The target is an integrase DNA-binding domain-containing protein from an unclassified Magnetospirillum, possibly just one domain of it. The binder is a nanobody of 123 residues, numbered sequentially along the chain rather than by an antibody scheme.

Target sequence: MAKKSAHGEAFLTYFHAKRGVLMSCHEDGVTLYRTPFSNGWKLFARKKADWTIEDWKAAKRRSAEQQPWWAREIRTLPSRATLQRWLEDSMCEATCGADVEHDGYGPGGSPSWLLALHLI

Starting nanobody: QVQLVESGGGLAQAGGSLRLSCAASGRIDDDYLMAWFRQPPGKEREFVAAGLWSGGRAYYADSVKGRFTISRDNAKNTVYLQMNSLKPEDTAVYYCAAVDLSYDSPDGPLRYWGQGTQVTVSS

Predicted structure:
């Protein structure tokens, strides 16, 4: 279950592939982000006052739907400890869970987590 | 703030060698991943090599494994890319990058780039 924040539960969580971050969108019009290196969720943006909450939520759902297919299944990030282990190892995981080389792709074309997070 | 300045590029013959340097100004510590990327003519920038500033295993793209070596000199705050057995396919602008693993941003990891140094390998 998604952890509650000061902004309540998220209605949408998605991985923003171009930015390499996980986004959390909340009913109060707040969008939060995190990376494996974050100390929790941080503020990304607030809904503009002249938008209705319904239109804003629809726009956020469209943003999630526009992500590459491999990013649409992502709801969590590797831990900082896991990422550090991969940076010290010869292999890591692709976003689909397969073992791959650091700049490699899984069987279905999912990038390594190092590529997806823009570390390499 | 970290600034990176690459040097050591130039013209080489196939089979030859070049050594690139990336001098960092500003604080580099054990929370940094240092990397080399390259952008061949008309192509997107691609990963070449990386290693943690703290040391340990280095990582290489398949196309350069066994030919290129990343290293560092802590005293000079400098990262190197030794390029041996050069091929015409290695022709590119080479970029040094530093990724601060202790810092985050909404645009992804905090990354500093150098301005690049041209490497041209003739047959």
């Amino acid at each position: 279950m998604a952890k509650k924040s000061a902004h309540g539960e998220a209605f949408l969580t998605y991985f923003h592939a171009k930015r390499g971050v996980l986004m959390s969108c909340h009913e109060d019009g707040v969008t939060l982000y995190r990376t494996p290196f974050s100390n929790g969720w941080k503020l990304f943006a607030r809904k503009k006052a002249d938008w209705t909450i319904e239109d804003w939520k629809a726009a956020k759902r469209r943003s999630a739907e526009q992500q590459p297919w491999w990013a649409r299944e992502i709801r969590t990030l590797p831990s900082r400890a896991t990422l550090q282990r991969w940076l010290e190892d010869s292999m890591c995981e692709a976003t689909c869970g397969a073992d791959v080389e650091h700049d490699g792709y899984g069987p279905g074309g999912s990038p390594s987590w190092l590529l997806a997070l823009h570390l390499i | 703030q970290v600034q990176l300045v690459e040097s050591g590029g130039g013209l080489a013959q196939a089979g030859g060698s070049l050594r690139l340097s990336c001098a960092a100004s500003g604080r580099i510590d054990d929370d940094y991943l240092m990397a080399w990327f390259r952008q061949p003519p008309g192509k997107e920038r691609e990963f070449v090599a990386a290693g943690l500033w703290s040391g340990g295993r280095a990582y290489y793209a398949d196309s350069v494994k066994g030919r290129f070596t990343i290293s560092r000199d802590n005293a000079k705050n400098t990262v190197y890319l030794q390029m041996n057995s050069l091929k015409p396919e290695d022709t590119a602008v080479y970029y040094c990058a530093a990724v601060d693993l202790s810092y985050d941003s909404p645009d992804g990891p905090l990354r500093y780039w150098g301005q690049g140094t041209q490497v041209t390998v003739s047959s």

The site on the target includes a helix carrying Gln84, Leu87 and Glu88, strands carrying Tyr33, Lys42 and Phe44, and loops contributing Arg19, Phe37, Glu101 to Asp103 and His118 to Ile120. Every structure and verdict here comes from computation, and no affinity has been measured. Each round makes replacements in the template, the best design so far, and is judged against it.

## Round 1: Two CDR3 positions

Q: What happens when the nanobody's Leu101 goes to Phe and Arg111 to Asn, both in CDR3?

A: The modelled interface deteriorates sharply. In the template, Leu101 rests against the target's Phe37 and Leu87, and Arg111 hydrogen-bonds to the backbone of the target's His118. The variant cannot be placed reliably, so its contacts are unknown. Asn may be too short to make arginine's bond, but the two replacements cannot be separated. The template stays.

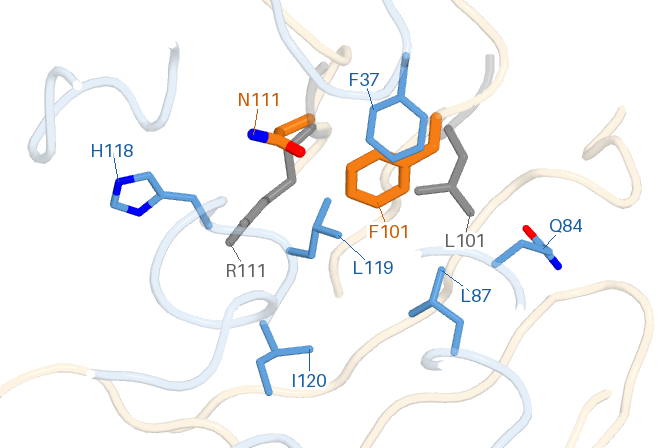
Leu101 to Phe and Arg111 to Asn, laid onto the earlier pose near target Phe37, Leu87 and His118, with old side chains gray, new ones orange and target residues blue. Here and below, any dashes link polar atoms that lie close in one sampled model; the discussion ignores those that don't recur across predictions.

## Round 2: Position 59

Q: How does the design respond to Tyr59 to Val in CDR2?

A: The modelled interface improves. Tyr59 touches the target's Leu87 and His102 and hydrogen-bonds to the Leu87 backbone. Valine gives up the bond but keeps both contacts, so a compact nonpolar group may fit here more easily. Elsewhere, the binder's Arg57 shifts from target Ser90 to Glu88, and its Leu101 loses touch with Leu87. Val59 enters the template.

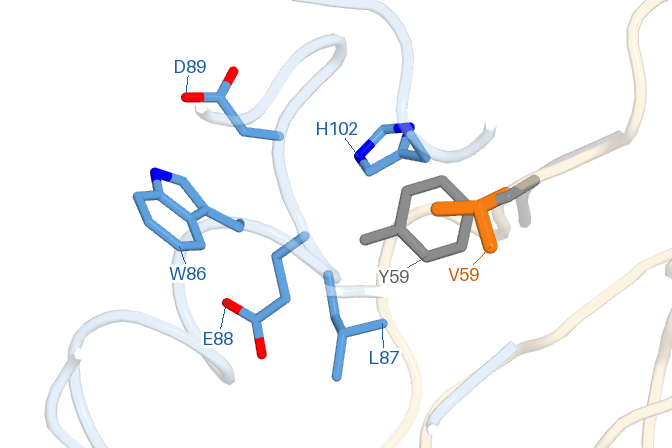
Tyr59 to Val beside target Leu87 and His102.

## Round 3: Position 52

Q: What follows from Leu52 to Glu, also in CDR2?

A: This is predicted to be strongly deleterious and is not kept. Leu52 lies against the target's Leu87 and Glu88, while the variant has no trustworthy pose. A carboxylate here would probably shed water beside a greasy leucine and face another negative charge, both costly.

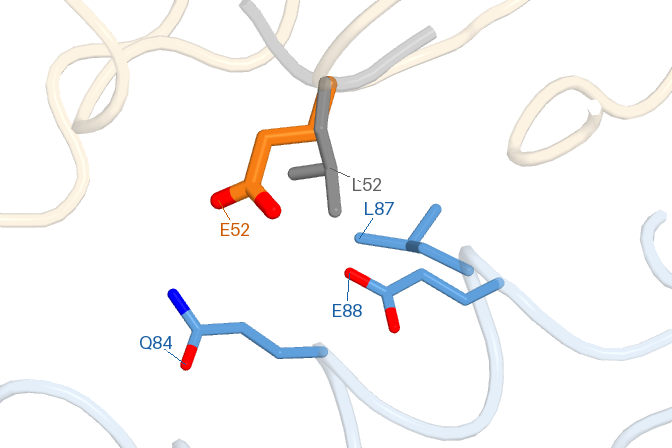
Leu52 to Glu, laid onto the earlier pose near target Gln84, Leu87 and Glu88.

## Round 4: Positions 59, 105 and 111

Q: Suppose Val59 returns to Tyr, with Ser105 to Leu and Arg111 to Asn in CDR3?

A: The combination is predicted to destabilize the complex greatly, and no dependable pose emerges. In the template, Val59 meets target Leu87 and His102, Ser105 only grazes Val21, Tyr33 and Thr35, and Arg111 bonds to the His118 backbone. Both variants carrying Asn111 lose their pose, which casts suspicion on it without isolating it. The template is unchanged.

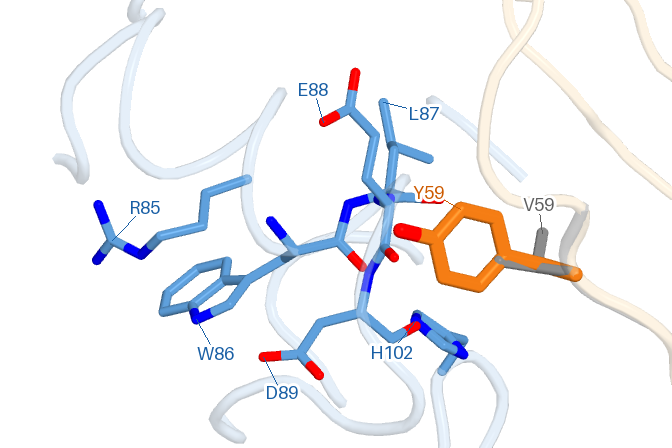
Val59 to Tyr, laid onto the earlier pose near target Leu87 and His102.

## Round 5: Position 101

Q: What does Leu101 to Trp do on its own?

A: It is predicted to be neutral. Leu101 touches only the target's Phe37, whereas the broad indole also reaches Leu83, Gln84, Leu87 and Leu119. There is evidently room for a large ring in the model, but the contacts do not explain why the added surface earns nothing. Leu101 remains.

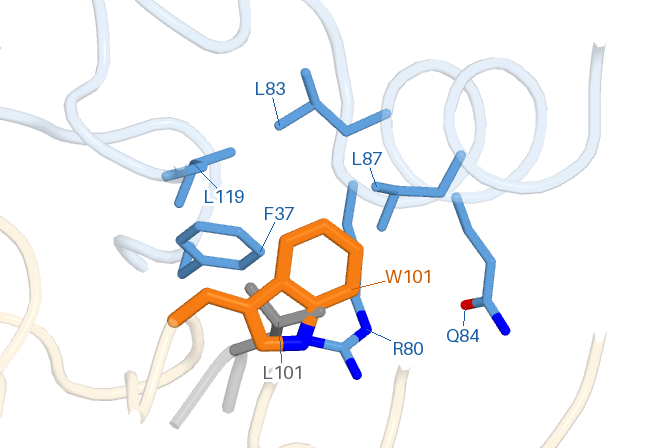
Leu101 to Trp among target Phe37, Leu83, Gln84, Leu87 and Leu119.

## Round 6: CDR1 and CDR3

Q: What of Asp29 to Asn in CDR1, together with Asp104 to Thr and Pro109 to Val in CDR3?

A: The variant is predicted to bind more tightly, and all three replacements are carried forward. Position 29 has no lasting target contact in either form. Asp104 forms a salt bridge with target Lys42, hydrogen-bonds to Tyr33 and Ser38, and touches Thr35 and Phe37. Threonine retains only contact with Phe37 and Ser38. Val109 keeps proline's contact with target His118 but loses Leu119.

Lost contacts do not explain a gain. Perhaps burying the aspartate costs more than its bonds repay, or the loop settles better without proline, but no single replacement can take the credit.

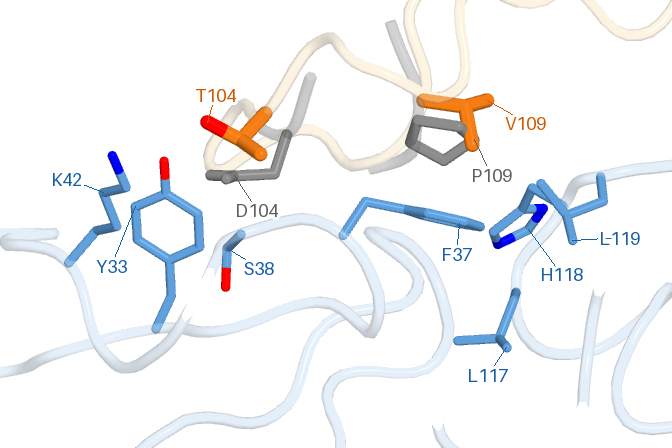
Asp104 to Thr and Pro109 to Val near target Tyr33, Phe37, Ser38, Lys42 and His118.

## Round 7: Positions 33 and 109

Q: How do Leu33 to Phe in CDR1 and Val109 to Leu in CDR3 fare?

A: They are computed to be unfavorable. Phe33 keeps leucine's contacts with target Leu87 and Leu119 and adds Ile120, while Leu109 trades His118 for Leu119. The binder's Arg57 also gains a hydrogen bond to the Glu88 backbone, and its Thr104 reaches Thr35. Two larger side chains beside Leu119 may crowd the fit, though that is an inference. Neither is adopted.

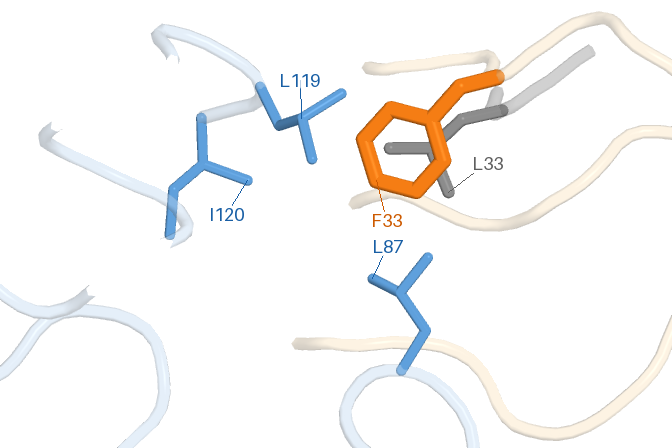
Leu33 to Phe beside target Leu87, Leu119 and Ile120.

## Round 8: Positions 55 and 57

Q: What comes of Gly55 to Lys and Arg57 to Ser in CDR2?

A: The pair is predicted to stabilize the complex. Gly55 hardly reaches the target's Glu88, but lysine forms a salt bridge with it, and Ser57 maintains the contact that arginine had with the same residue. The loop's positive charge may now be better placed, although the smaller residue at 57 could also matter. Both join the template.

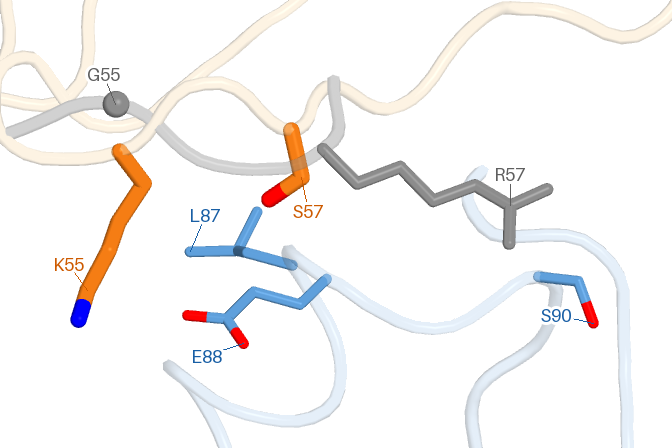
Arg57 to Ser and Gly55 to Lys near target Leu87, Glu88 and Ser90.

## Round 9: Positions 55 and 59

Q: What if Lys55 goes back to Gly and Val59 back to Tyr?

A: The design is predicted to bind much more weakly. Gly55 loses the salt bridge to target Glu88 and has no steady partner. Tyr59 touches Leu87 and His102 as valine does, without recovering its original hydrogen bond. The binder's Leu52 gains contact with Glu88 and its Ser57 bonds to that residue's backbone, evidently without compensating. The result agrees with rounds 2 and 8, and Lys55 and Val59 stay.

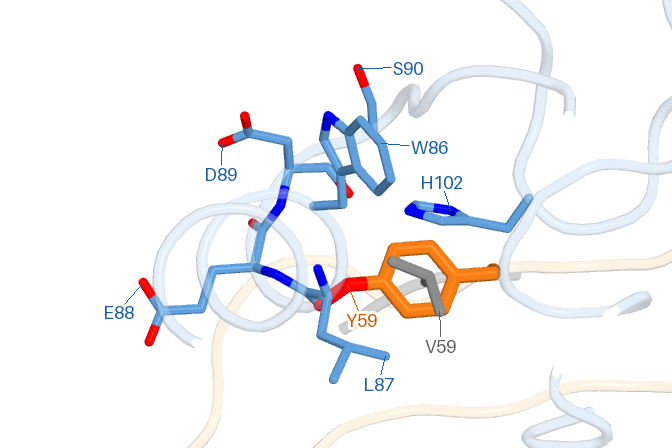
Val59 to Tyr near target Leu87, Glu88 and His102.

## Round 10: Positions 57 and 101

Q: What is the effect of Ser57 to Pro in CDR2 with Leu101 to Val in CDR3?

A: The modelled interface deteriorates greatly, and the template stands. Pro57 loses serine's contact with target Glu88. Val101 still touches target Phe37 and adds a backbone hydrogen bond to Arg80.

The disturbance spreads. The binder's Val59 leaves Leu87, its Phe47 leaves Asp103, its Pro106 loses a backbone bond to Arg19, and its Asp62 comes near the like-charged Asp103. New contacts from Thr104 to target Thr35 and Val109 to target Phe37 do not make up for this. Proline's rigid backbone may reshape CDR2, but its part is not isolated.

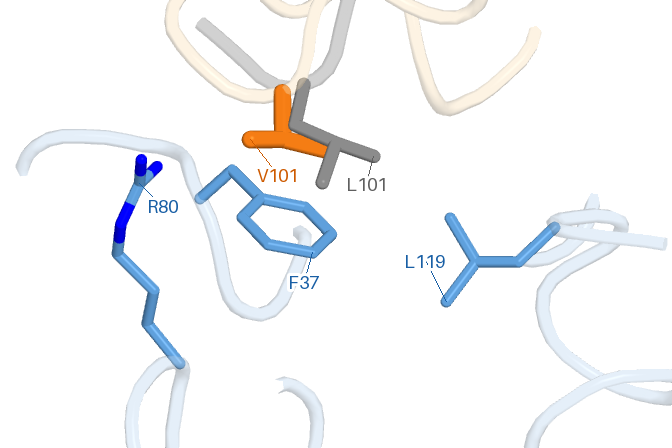
Leu101 to Val near target Phe37, Arg80 and Leu119.

## Round 11: Positions 52 and 57

Q: How does CDR2 respond to Leu52 to Thr and Ser57 to Ala?

A: These replacements are predicted to be deleterious and are dropped. Leu52 spans the target's Gln84 and Leu87, while the shorter, more polar threonine reaches only Leu87. Ala57 touches Glu88 as serine does. Thinner coverage of the helix is a plausible cause, though the missing serine hydroxyl may contribute.

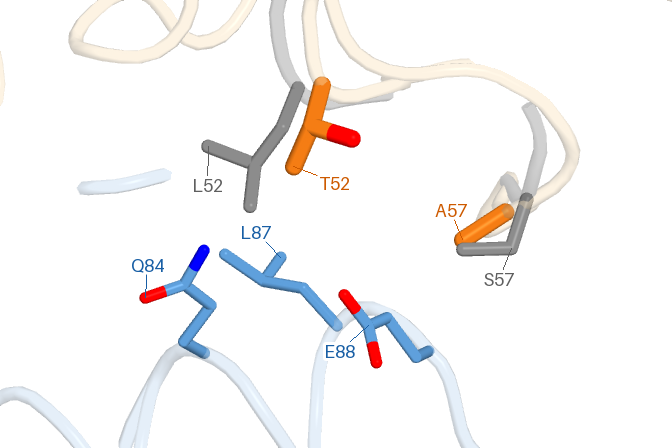
Ser57 to Ala and Leu52 to Thr near target Gln84, Leu87 and Glu88.

## Round 12: Position 56

Q: What does Gly56 to Ser in CDR2 bring?

A: The modelled interface is essentially unchanged. Neither residue makes a persistent contact with the target, so the new hydroxyl apparently has nothing to work on. The template keeps glycine.

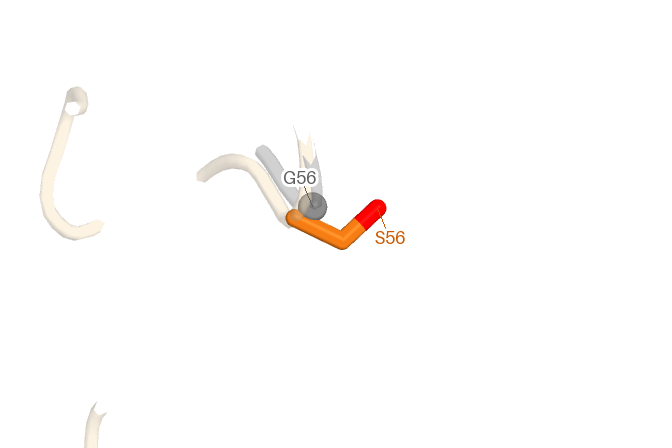
Gly56 to Ser, with no target residue close enough to be drawn.

## Round 13: Positions 52 and 59

Q: Where do Leu52 to Phe and Val59 to Asn, both in CDR2, lead?

A: They are computed to be highly unfavorable. Phe52 adds target Glu88 to leucine's contacts with Gln84 and Leu87. Asn59 hydrogen-bonds to the Leu87 backbone and still touches His102, but gives up valine's nonpolar contact with Leu87. The binder's Val109 also loses His118. As in round 2, the design with a bond from position 59 fares worse, though here the bulky ring at 52 may share the blame. The template holds.

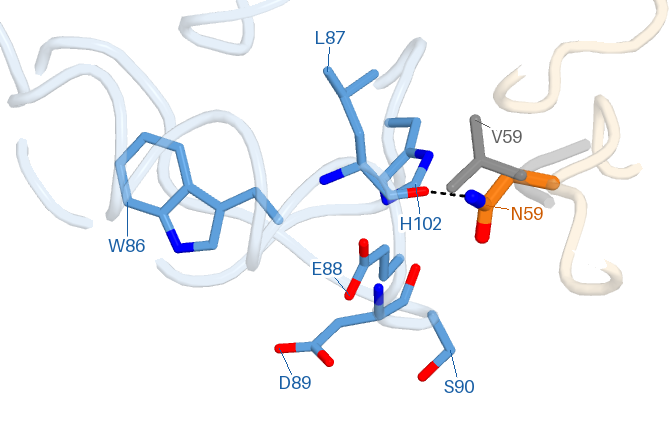
Val59 to Asn near target Leu87 and His102.

## Round 14: Positions 56 and 58

Q: What happens when Gly56 to Ser is paired with Ala58 to Gly in CDR2?

A: The pair is predicted to be beneficial and enters the template. Position 56 still has no steady partner, and position 58 only brushes target Leu87 before and after. Lys55 actually loses its salt bridge to target Glu88, and Ser57 its contact there, so the contacts do not account for the gain. Since Ser56 alone is neutral, the benefit points to Gly58, by itself or with Ser56, perhaps through added backbone freedom.

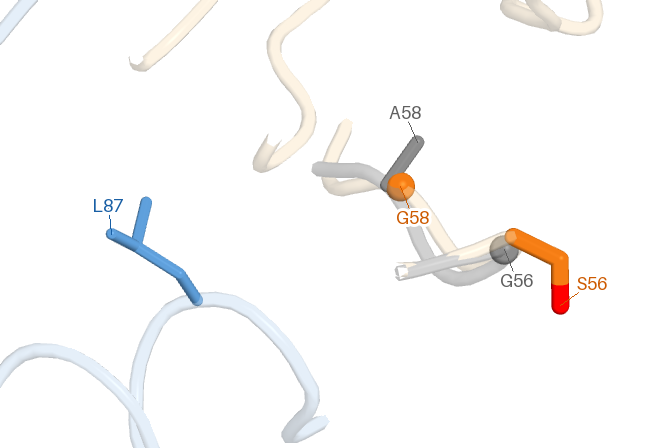
Ala58 to Gly and Gly56 to Ser, with target Leu87.

## Round 15: Positions 106 and 107

Q: What results from Pro106 to Ile and Asp107 to Arg in CDR3?

A: The variant is predicted to bind more weakly and is set aside. Ile106 preserves proline's contacts with target Tyr33 and Phe44 and its backbone bond to Arg19, and adds a backbone bond to Tyr33. Asp107, however, forms a salt bridge with target Arg19, which Arg107 scarcely approaches. The charge reversal is the likelier cause, although losing proline's rigidity may also count.

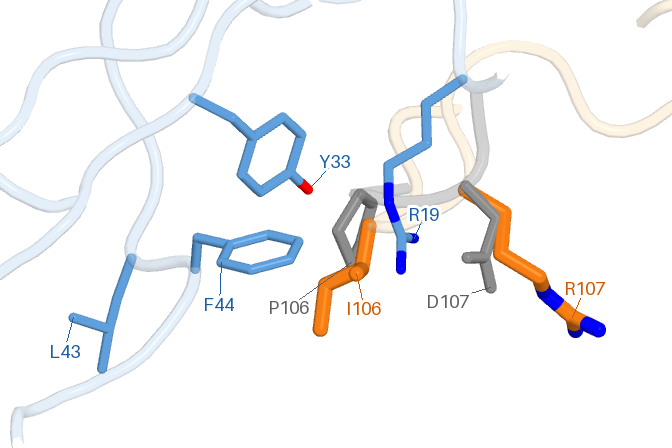
Pro106 to Ile and Asp107 to Arg near target Arg19, Tyr33 and Phe44.

## The final design

The best design is the template from round 14, carrying Asn29, Lys55, Ser56, Ser57, Gly58, Val59, Thr104 and Val109. Its interface is modelled with confidence, and it is predicted to bind far more tightly than the starting nanobody.

Final nanobody: QVQLVESGGGLAQAGGSLRLSCAASGRINDDYLMAWFRQPPGKEREFVAAGLWSKSSGVYADSVKGRFTISRDNAKNTVYLQMNSLKPEDTAVYYCAAVDLSYTSPDGVLRYWGQGTQVTVSS

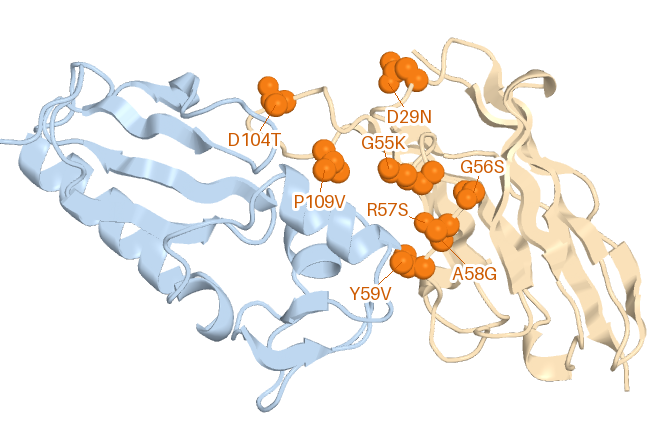
The whole final complex, with the target pale blue, the binder pale orange and side chains that differ from the start as orange spheres.

## What this target wants

The predictions favor moderately sized nonpolar side chains around the target's Leu87, supplied by the binder's Leu33, Leu52 and Val59. Beside these, they favor Lys55 near target Glu88, although its salt bridge does not persist, and Gly58 in combination with Ser56.

In CDR3, the favored design sets Leu101 against target Phe37, where Trp does about as well, Thr104 against Ser38, and Pro106 against Tyr33 and Phe44. Acidic Asp107 pairs with target Arg19, while Val109 and the long, hydrogen-bonding Arg111 hold His118. The framework contributes too, though it is never varied: the binder's Phe37 and Phe47 cover target Ile120, and Lys65 pairs with target Glu101.

The predictions argue most directly against an acid at binder position 52 and tyrosine at 59. With less certainty, because they come in combinations, they disfavor Phe33 with Leu109, Thr or Phe at 52, Pro57, Asn59, Arg107 and Asn111. Extra contacts and hydrogen bonds alone are a poor guide to a better modelled fit on this target.